# Fitting an antibody to an AsnC family regulator

The binder covers a mostly helical surface, with adjoining loops, on an AsnC family transcriptional regulator from Chloroflexota. Charged, polar and nonpolar side chains lie close together there. All structures and binding changes here are computed predictions, not observations.

Target sequence: MSVKAFILITTKVGKSREVLSRLSEIDSIEAVDSVLGPYDIIAIARANDVNSIGDLVPSMIHPIDGVDRTTTCLSVQKD

Starting antibody Fv: VH: EVQLVQSGAEVKKPGASVKVSCKASGYTFTGYYLYWVRQAPGQGLEWIGEILPGSGKTNFNEKFKSRATLTVDTSTSTAYLELSSLRSEDTAVYYCARFGKLQYWGQGTLVTVSS VL: DIQMTQSPSSLSASVGDRVTITCKASQNVYRPLAWFQQKPGKAPKGLIYSTSTLESGVPSRFSGSGSGTDFTLTISSLQPEDFATYYCQQSLTPPLTFGQGTKVEIK

Predicted structure:
């Protein structure tokens, strides 16, 4: 049983490519896309529980050079 | 399948430079960091640095930052490590690698520095 | 920098033994912890990535576990081809760091 989240990411100017590449190295990130709009990147994360999603963001995403802000949207839809 | 194929062994004198190549295939070269690691005889693994071929962004182990240069040629999907001002302690096998979800290593390039 | 410490530095074991190698990080590395096997004169070969996921083609006798700062590689029944040096590596943040290695020798 897994938890899915959409992580909406803004990047510092000129850093989106580096951030995208770092995110793609993370196991619990099953997809990443560069997007147009108020955010620069949307990542889809999957983990065993909500706590694992909560730990992912501050421990693996925010330390990436070039990440500015993140917003985590937990999916409530069953797969 | 992902492959990383490196240039052949080199023998250099102290003070010289060496340039090791790493040709990548089987994946989008510009989208993933490529890592350089070395291993002195009988020793463990030591990270030298990394490059993102699509942007040219590099990060280095401070130990090597003044002497190491990482470059890429995206038209041939080839990465290069150049290490200058060689010393005998730079004698090692030099590897390129792609880390992350899956691990891919080049076959290694022996660089021998001797007078 | 995140320091990776393996134990033991070496061990002697017989074919069929269960072998356990540990890797301790100086701070939480979460999941990006990999294990490599290296035989003399050869490039390292990936065994496990993301703490517990076997790489393609790796025998099921290899397993990885752990979380936080404490990680374990286990070989459930040692085979003759498993005598090698094993390394852990964190890839959470640069500089990427490796354990010092654990040599598995025939008893």
């Amino acid at each position: 049983m897994s938890v899915k989240a959409f992580i909406l990411i803004t990047t510092k100017v000129g850093k989106s490519r580096e951030v995208l590449s770092r995110l793609s190295e993370i196991d619990s990130i099953e997809a990443v896309d560069s997007v147009l709009g108020p955010y620069d990147i949307i990542a889809i994360a999957r983990a065993n529980d909500v706590n694992s999603i909560g730990d992912l963001v501050p421990s693996m995403i925010h330390p990436i050079d070039g990440v500015d802000r993140t917003t985590t949207c937990l999916s409530v839809q069953k797969d | 399948e992902v492959q990383l194929v490196q240039s052949g062994a080199e023998v250099k004198k102290p003070g010289a430079s060496v340039k090791v190549s790493c040709k990548a295939s089987g994946y989008t070269f510009t989208g993933y960091y490529l890592y350089w690691v070395r291993q002195a005889p009988g020793q463990g693994l030591e990270w030298i640095g990394e490059i993102l071929p699509g942007s040219g962004k590099t990060n280095f182990n401070e130990k090597f930052k003044s002497r190491a240069t990482l470059t890429v040629d995206t038209s041939t999907s080839t990465a290069y490590l150049e290490l200058s001002s060689l010393r005998s302690e730079d004698t090692a096998v030099y590897y390129c690698a792609r880390f992350g979800k899956l691990q891919y290593w080049g076959q290694g390039t022996l660089v021998t520095v001797s007078s | 920098d995140i320091q990776m410490t393996q134990s033991p530095s070496s061990l002697s074991a017989s074919v069929g033994d269960r072998v356990t190698i540990t890797c301790k990080a100086s701070q939480n590395v979460y999941r990006p912890l990999a294990w490599f096997q290296q035989k003399p004169g050869k490039a390292p070969k990936g065994l496990i990535y993301s703490t517990s996921t076997l790489e393609s083609g790796v025998p099921s006798r290899f397993s990885g576990s752990g979380s936080g700062t404490d990680f374990t590689l286990t070989i459930s029944s040692l085979q003759p081809e498993d005598f090698a040096t094993y390394y852990c590596q964190q890839s959470l943040t640069p500089p990427l760091t490796f354990g010092q290695g654990t040599k598995v020798e025939i008893k």

Numbering is sequential along each chain. Antibody residues are marked heavy or light, and unmarked residues belong to the target. Each variant is made from, and compared with, the incumbent, the best design so far.

## Variant 1

Problem: Light Y30 packs against target D55 and S59, and light S50 against D27. What does light Y30->G + light S50->F do?

Solution: It is predicted to bind worse, and no reliable pose emerges. Lost tyrosine packing or crowding near D27 could be responsible.

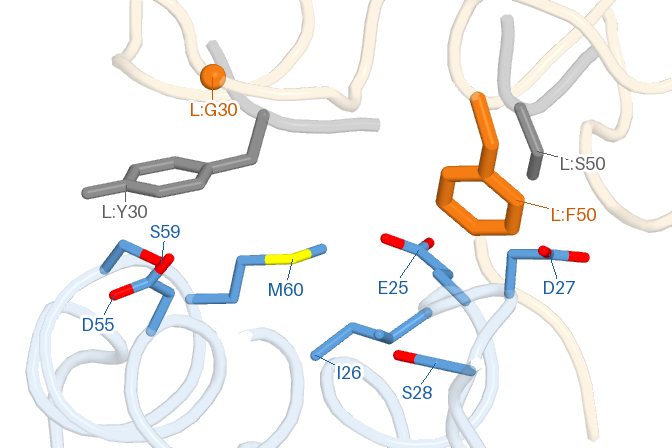
Light Y30->G + light S50->F near target D27, D55 and S59, with old side chains gray, new ones orange and target residues blue. Only one of the repeated predictions is pictured each time, with dashes for its possible hydrogen bonds; the text counts only contacts that most of the models share.

## Variant 2

Problem: Light P32 rests on target M60. How does light P32->Y fare?

Solution: Computed binding goes up, making this the incumbent. Tyrosine keeps the packing and hydrogen-bonds to the M60 backbone, probably anchoring the loop. Light T53 also gains contact with D27.

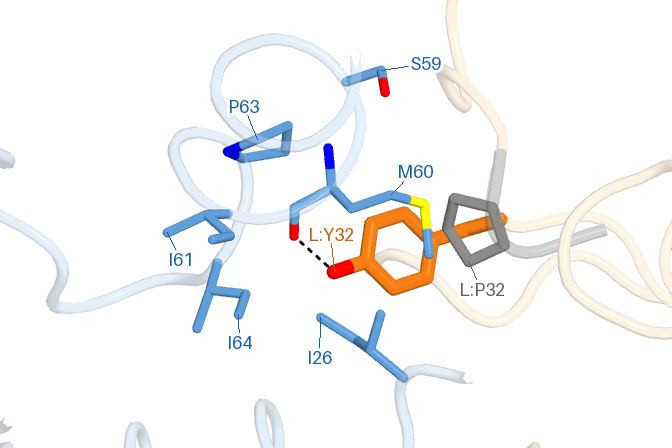
Light P32->Y beside target S59, M60 and P63.

## Variant 3

Problem: Heavy K57 touches target E18, while light Y32 packs and hydrogen-bonds at M60. What follows from heavy K57->R + light Y32->F?

Solution: The pair is predicted to destabilize the complex greatly, leaving its pose uncertain. Phenylalanine lacks the hydrogen-bonding hydroxyl, though the arginine may share the blame.

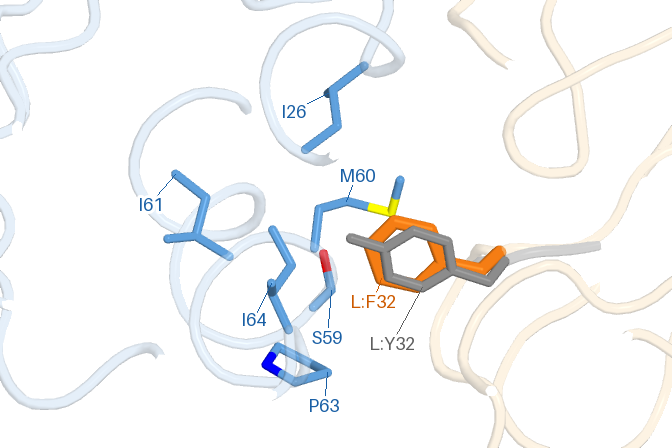
Light Y32->F near target M60 and I64.

## Variant 4

Problem: Heavy Y33 lies against target S21 and R22, and light R31 against S59. What about heavy Y33->I + light R31->M?

Solution: Computed binding drops sharply, with no dependable pose. Isoleucine may cover the helix less well than a flat ring, but the replacements cannot be separated.

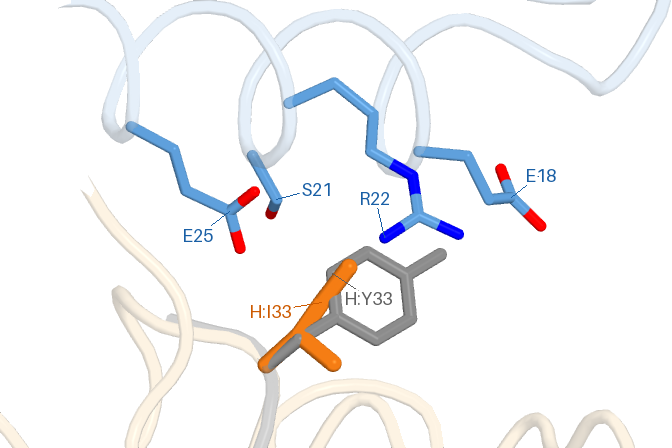
Heavy Y33->I near target S21 and R22.

## Variant 5

Problem: Heavy E50 forms a salt bridge with target R22, and heavy G54 grazes R17. How does heavy E50->R + heavy G54->Y compare?

Solution: It is predicted to bind far better and becomes the incumbent. Heavy Y54 packs on R17. Heavy R50 puts like charge near R22, which loses its hydrogen bond to heavy Y35 but gains bonds to the light S91 and light L92 backbones. The new packing and partners may outweigh the repulsion, though neither replacement is tested alone.

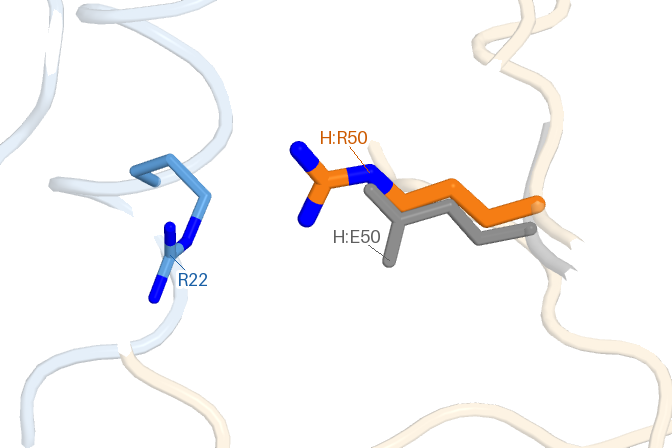
Heavy E50->R beside target R22.

## Variant 6

Problem: Light L92 packs on target P63, and its backbone bonds to R22. What does light L92->Q change?

Solution: Computed binding goes down. Glutamine hydrogen-bonds to the P63 backbone, but both earlier contacts disappear. Proline's nonpolar ring probably suits leucine better.

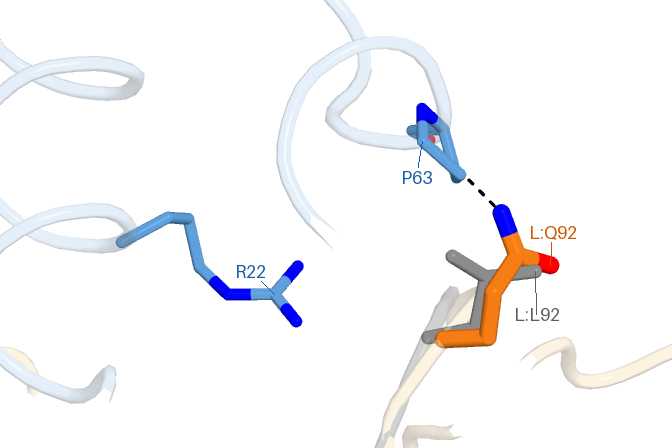
Light L92->Q with target R22 and P63.

## Variant 7

Problem: Light Y32 meets both the side chain and backbone of target M60. What is the effect of light Y32->I?

Solution: This variant is predicted to bind much worse, and its placement is unclear. Isoleucine is nonpolar but lacks tyrosine's reach and hydroxyl, which suggests that hydrophobicity is not enough here.

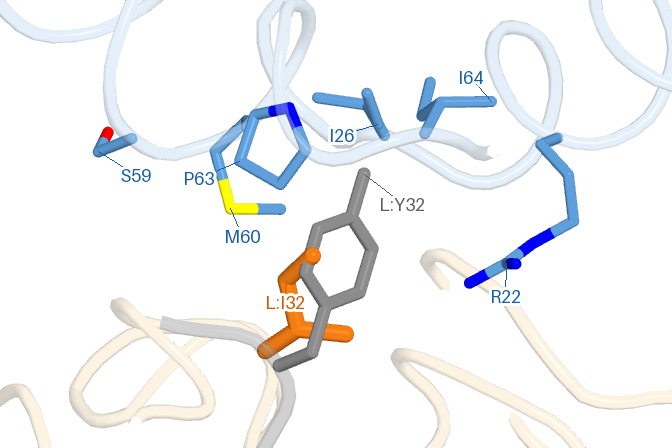
Light Y32->I near target M60 and P63.

## Variant 8

Problem: Heavy Y32 packs on target S24, and heavy F99 only brushes E25. Where does heavy Y32->Q + heavy F99->M lead?

Solution: Computed binding is about unchanged, so the incumbent stays. Glutamine hydrogen-bonds to S24, and methionine remains marginal at E25. At S21, heavy Y33 gains a backbone bond while heavy L52 loses contact, so gains and losses may cancel.

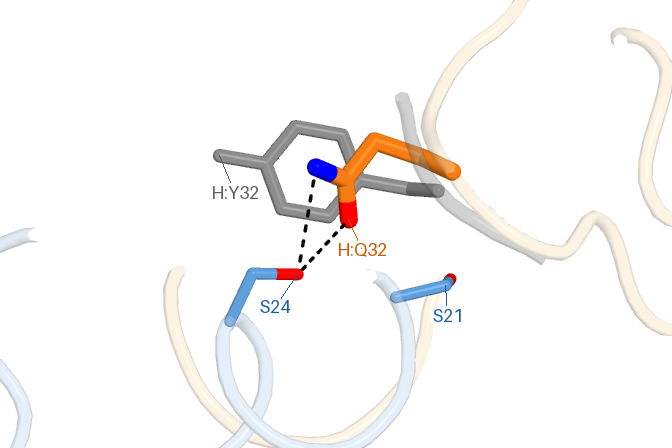
Heavy Y32->Q beside target S21 and S24.

## Variant 9

Problem: Heavy Y33 covers target S21 and R22. Heavy K101 packs along E25, I26 and D27 and bonds to the E25 and I29 backbones. What happens with heavy Y33->R + heavy K101->L?

Solution: Strong destabilization of the complex is predicted, without a trustworthy pose. Leucine lacks lysine's hydrogen-bonding amine, and arginine adds positive charge near R22. Either could hurt.

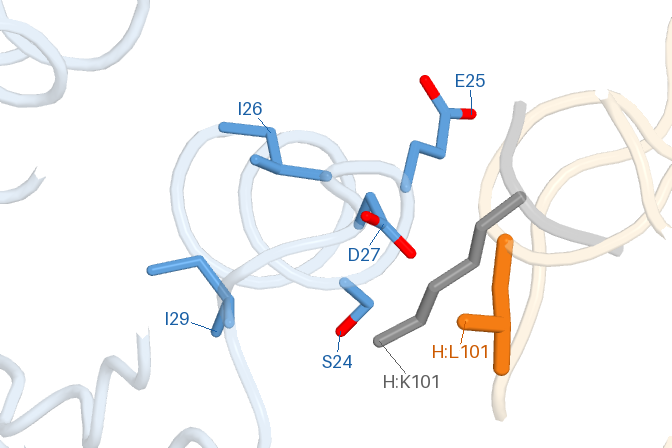
Heavy K101->L near target E25, D27 and I29.

## Variant 10

Problem: The backbones of heavy G31 and light S91 bond to target S21 and R22, respectively. How does heavy G31->T + light S91->G fare?

Solution: The pair is predicted to stabilize the complex and is carried forward. Both bonds persist, while the one from light L92 to R22 is lost. These contacts do not explain the gain.

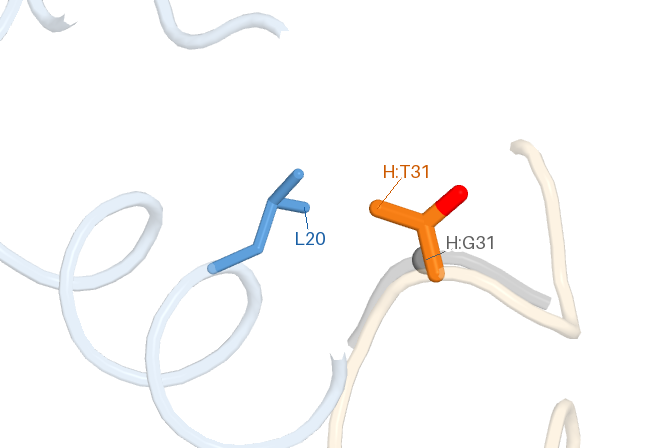
Heavy G31->T near target L20.

## Variant 11

Problem: Light R31 packs on target S59 and M60, and light Y32 packs and bonds at M60. What does light R31->W + light Y32->W do?

Solution: Computed binding falls steeply. Light W31 reaches S52 and D55, while light W32 touches S28, L56 and M60 and bonds to S59. The M60 backbone bond vanishes, as does packing by heavy L52 and heavy K57 on the R17 and E18 patch. The bulky rings may shift the whole antibody.

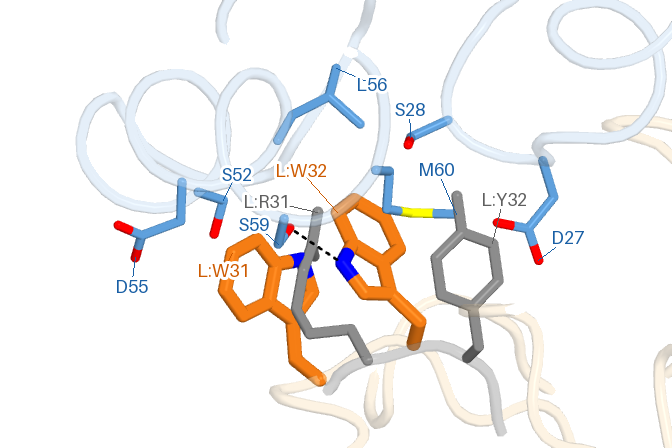
Light R31->W + light Y32->W among target S52, D55, S59 and M60.

## Variant 12

Problem: Heavy T31 bonds through its backbone to target S21, and light Y32 engages M60. What about heavy T31->E + light Y32->V?

Solution: It is predicted to bind far worse, with no settled pose. Valine shares isoleucine's shortcomings at this position, while the glutamate's contribution is unknown.

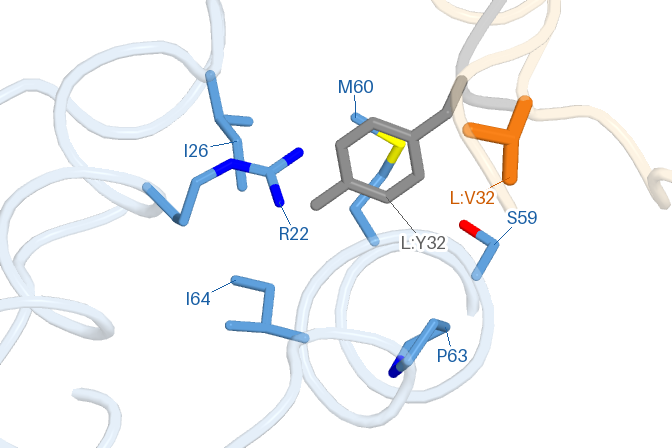
Light Y32->V near target M60 and I64.

## Variant 13

Problem: Heavy K57 packs and forms a salt bridge with target E18, and bonds to the G14 backbone. How does heavy K57->L compare?

Solution: The replacement is predicted to destabilize the complex. Leucine still packs on E18 but makes neither polar interaction, so the charged amine probably matters. Heavy L52 also loses touch with E18.

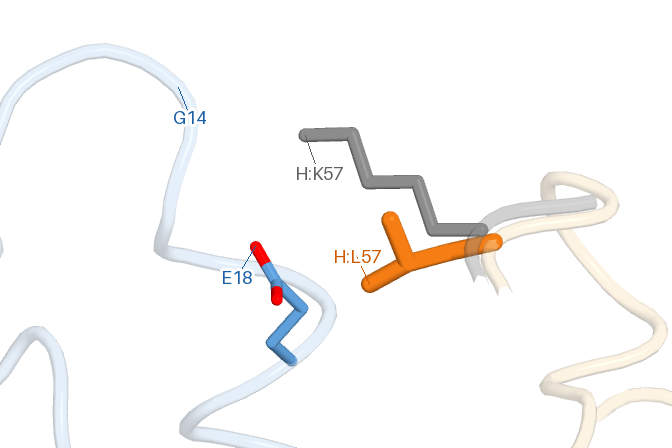
Heavy K57->L with target G14 and E18.

## Variant 14

Problem: Heavy R50 sits near the like-charged target R22, and light R31 packs on S59 and M60. What follows from heavy R50->E + light R31->K?

Solution: Computed binding goes down a long way. Lysine keeps the packing, and R22 regains its salt bridge and its bond to heavy Y35, but loses the light G91 backbone. Together with variant 5, this hints that R22 is better held by the light chain, though the lysine could also be costly.

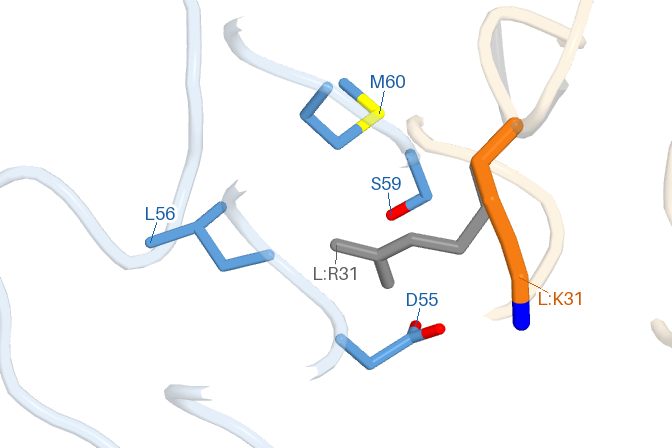
Light R31->K beside target S59 and M60.

## Variant 15

Problem: Heavy F99 skims target E25, and light L96 has no lasting contact. What does heavy F99->H + light L96->Y change?

Solution: Much worse binding is predicted, although histidine bonds to E25 and tyrosine to R22. Heavy Y35 and heavy K101 lose their bonds to E25, and heavy Y32 leaves S24. The new bonds may displace more useful ones.

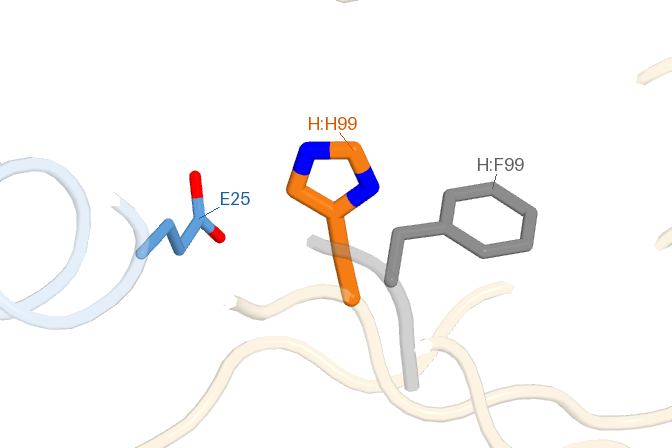
Heavy F99->H beside target E25.

## Variant 16

Problem: Heavy K57 holds target G14 and E18, while heavy F99 hardly reaches E25. How does heavy K57->L + heavy F99->H fare?

Solution: Computed binding drops heavily. Leucine only packs on E18, histidine packs on E25, and heavy L52 leaves R17. The loss exceeds that from heavy K57->L alone, implicating the histidine.

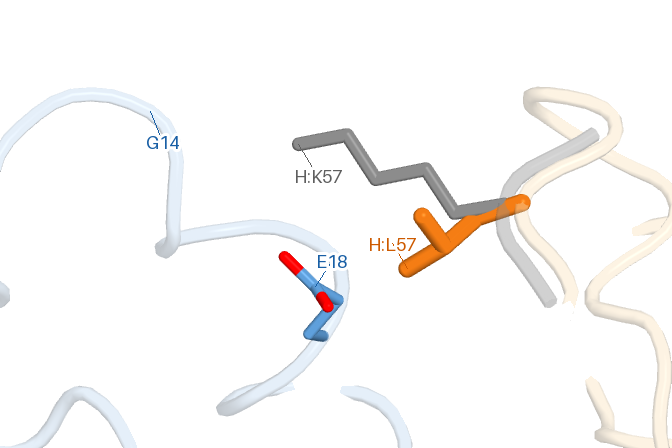
Heavy K57->L near target G14 and E18.

## Variant 17

Problem: Heavy F99 makes only glancing contact with target E25. What does heavy F99->H do by itself?

Solution: It is predicted to destabilize the complex severely. Histidine packs on E25, but heavy Y35 and heavy K101 lose their bonds there. A polar ring may disturb a network that phenylalanine supports.

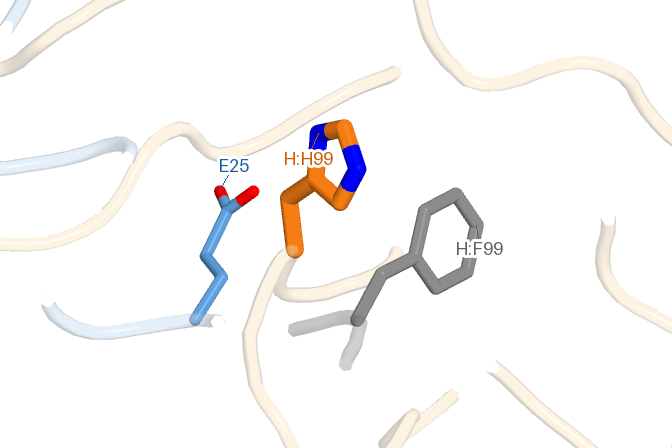
Heavy F99->H with target E25.

## Variant 18

Problem: Heavy F99 borders target E25, and light R31 lies on S59 and M60. What about heavy F99->H + light R31->L?

Solution: This variant is predicted to bind far worse, and no credible pose is found. The histidine alone could account for the drop, so leucine's effect remains open.

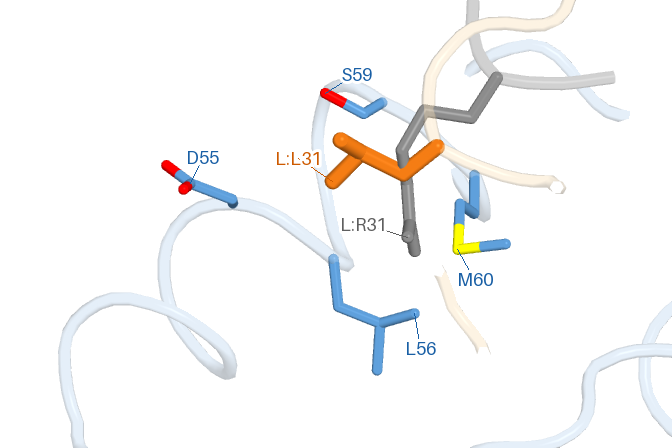
Light R31->L near target S59 and M60.

## What this target wants

The best design is variant 10, which has a confident modelled interface and is predicted to bind far better than the start. It carries light P32->Y + heavy E50->R + heavy G54->Y + heavy G31->T + light S91->G.

Final sequence: VH: EVQLVQSGAEVKKPGASVKVSCKASGYTFTTYYLYWVRQAPGQGLEWIGRILPYSGKTNFNEKFKSRATLTVDTSTSTAYLELSSLRSEDTAVYYCARFGKLQYWGQGTLVTVSS VL: DIQMTQSPSSLSASVGDRVTITCKASQNVYRYLAWFQQKPGKAPKGLIYSTSTLESGVPSRFSGSGSGTDFTLTISSLQPEDFATYYCQQGLTPPLTFGQGTKVEIK

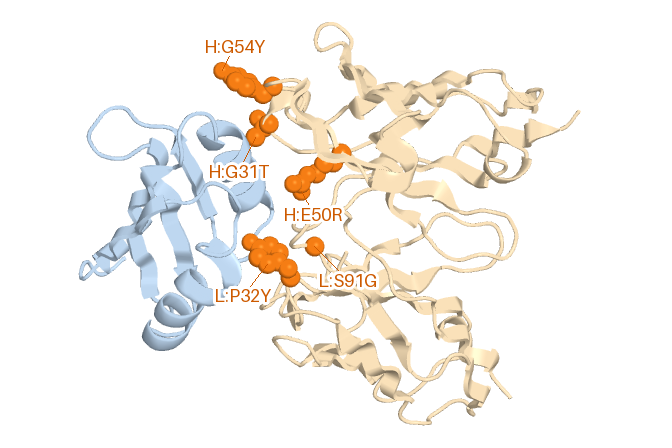
The final complex, with the target pale blue, the binder pale orange and side chains changed from the start as orange spheres.

Single replacements give the clearest guidance. The predictions favor tyrosine at light 32 to pack and hydrogen-bond at target M60, lysine at heavy 57 for E18 and G14, and nonpolar leucine at light 92 against P63. At heavy 99 they favor phenylalanine over histidine, and methionine appears tolerable.

Paired replacements support, less directly, heavy Y54 on R17 together with heavy R50 near R22, and heavy T31 together with light G91. They also favor keeping heavy Y33 over S21 and R22, heavy K101 along E25 to I29, and light Y30 and light R31 at S59.

The predictions argue against branched aliphatic side chains at light 32, paired tryptophans in that loop, and polar additions that disrupt the bonds to E25. An extra hydrogen bond or salt bridge needs to be weighed against what it displaces.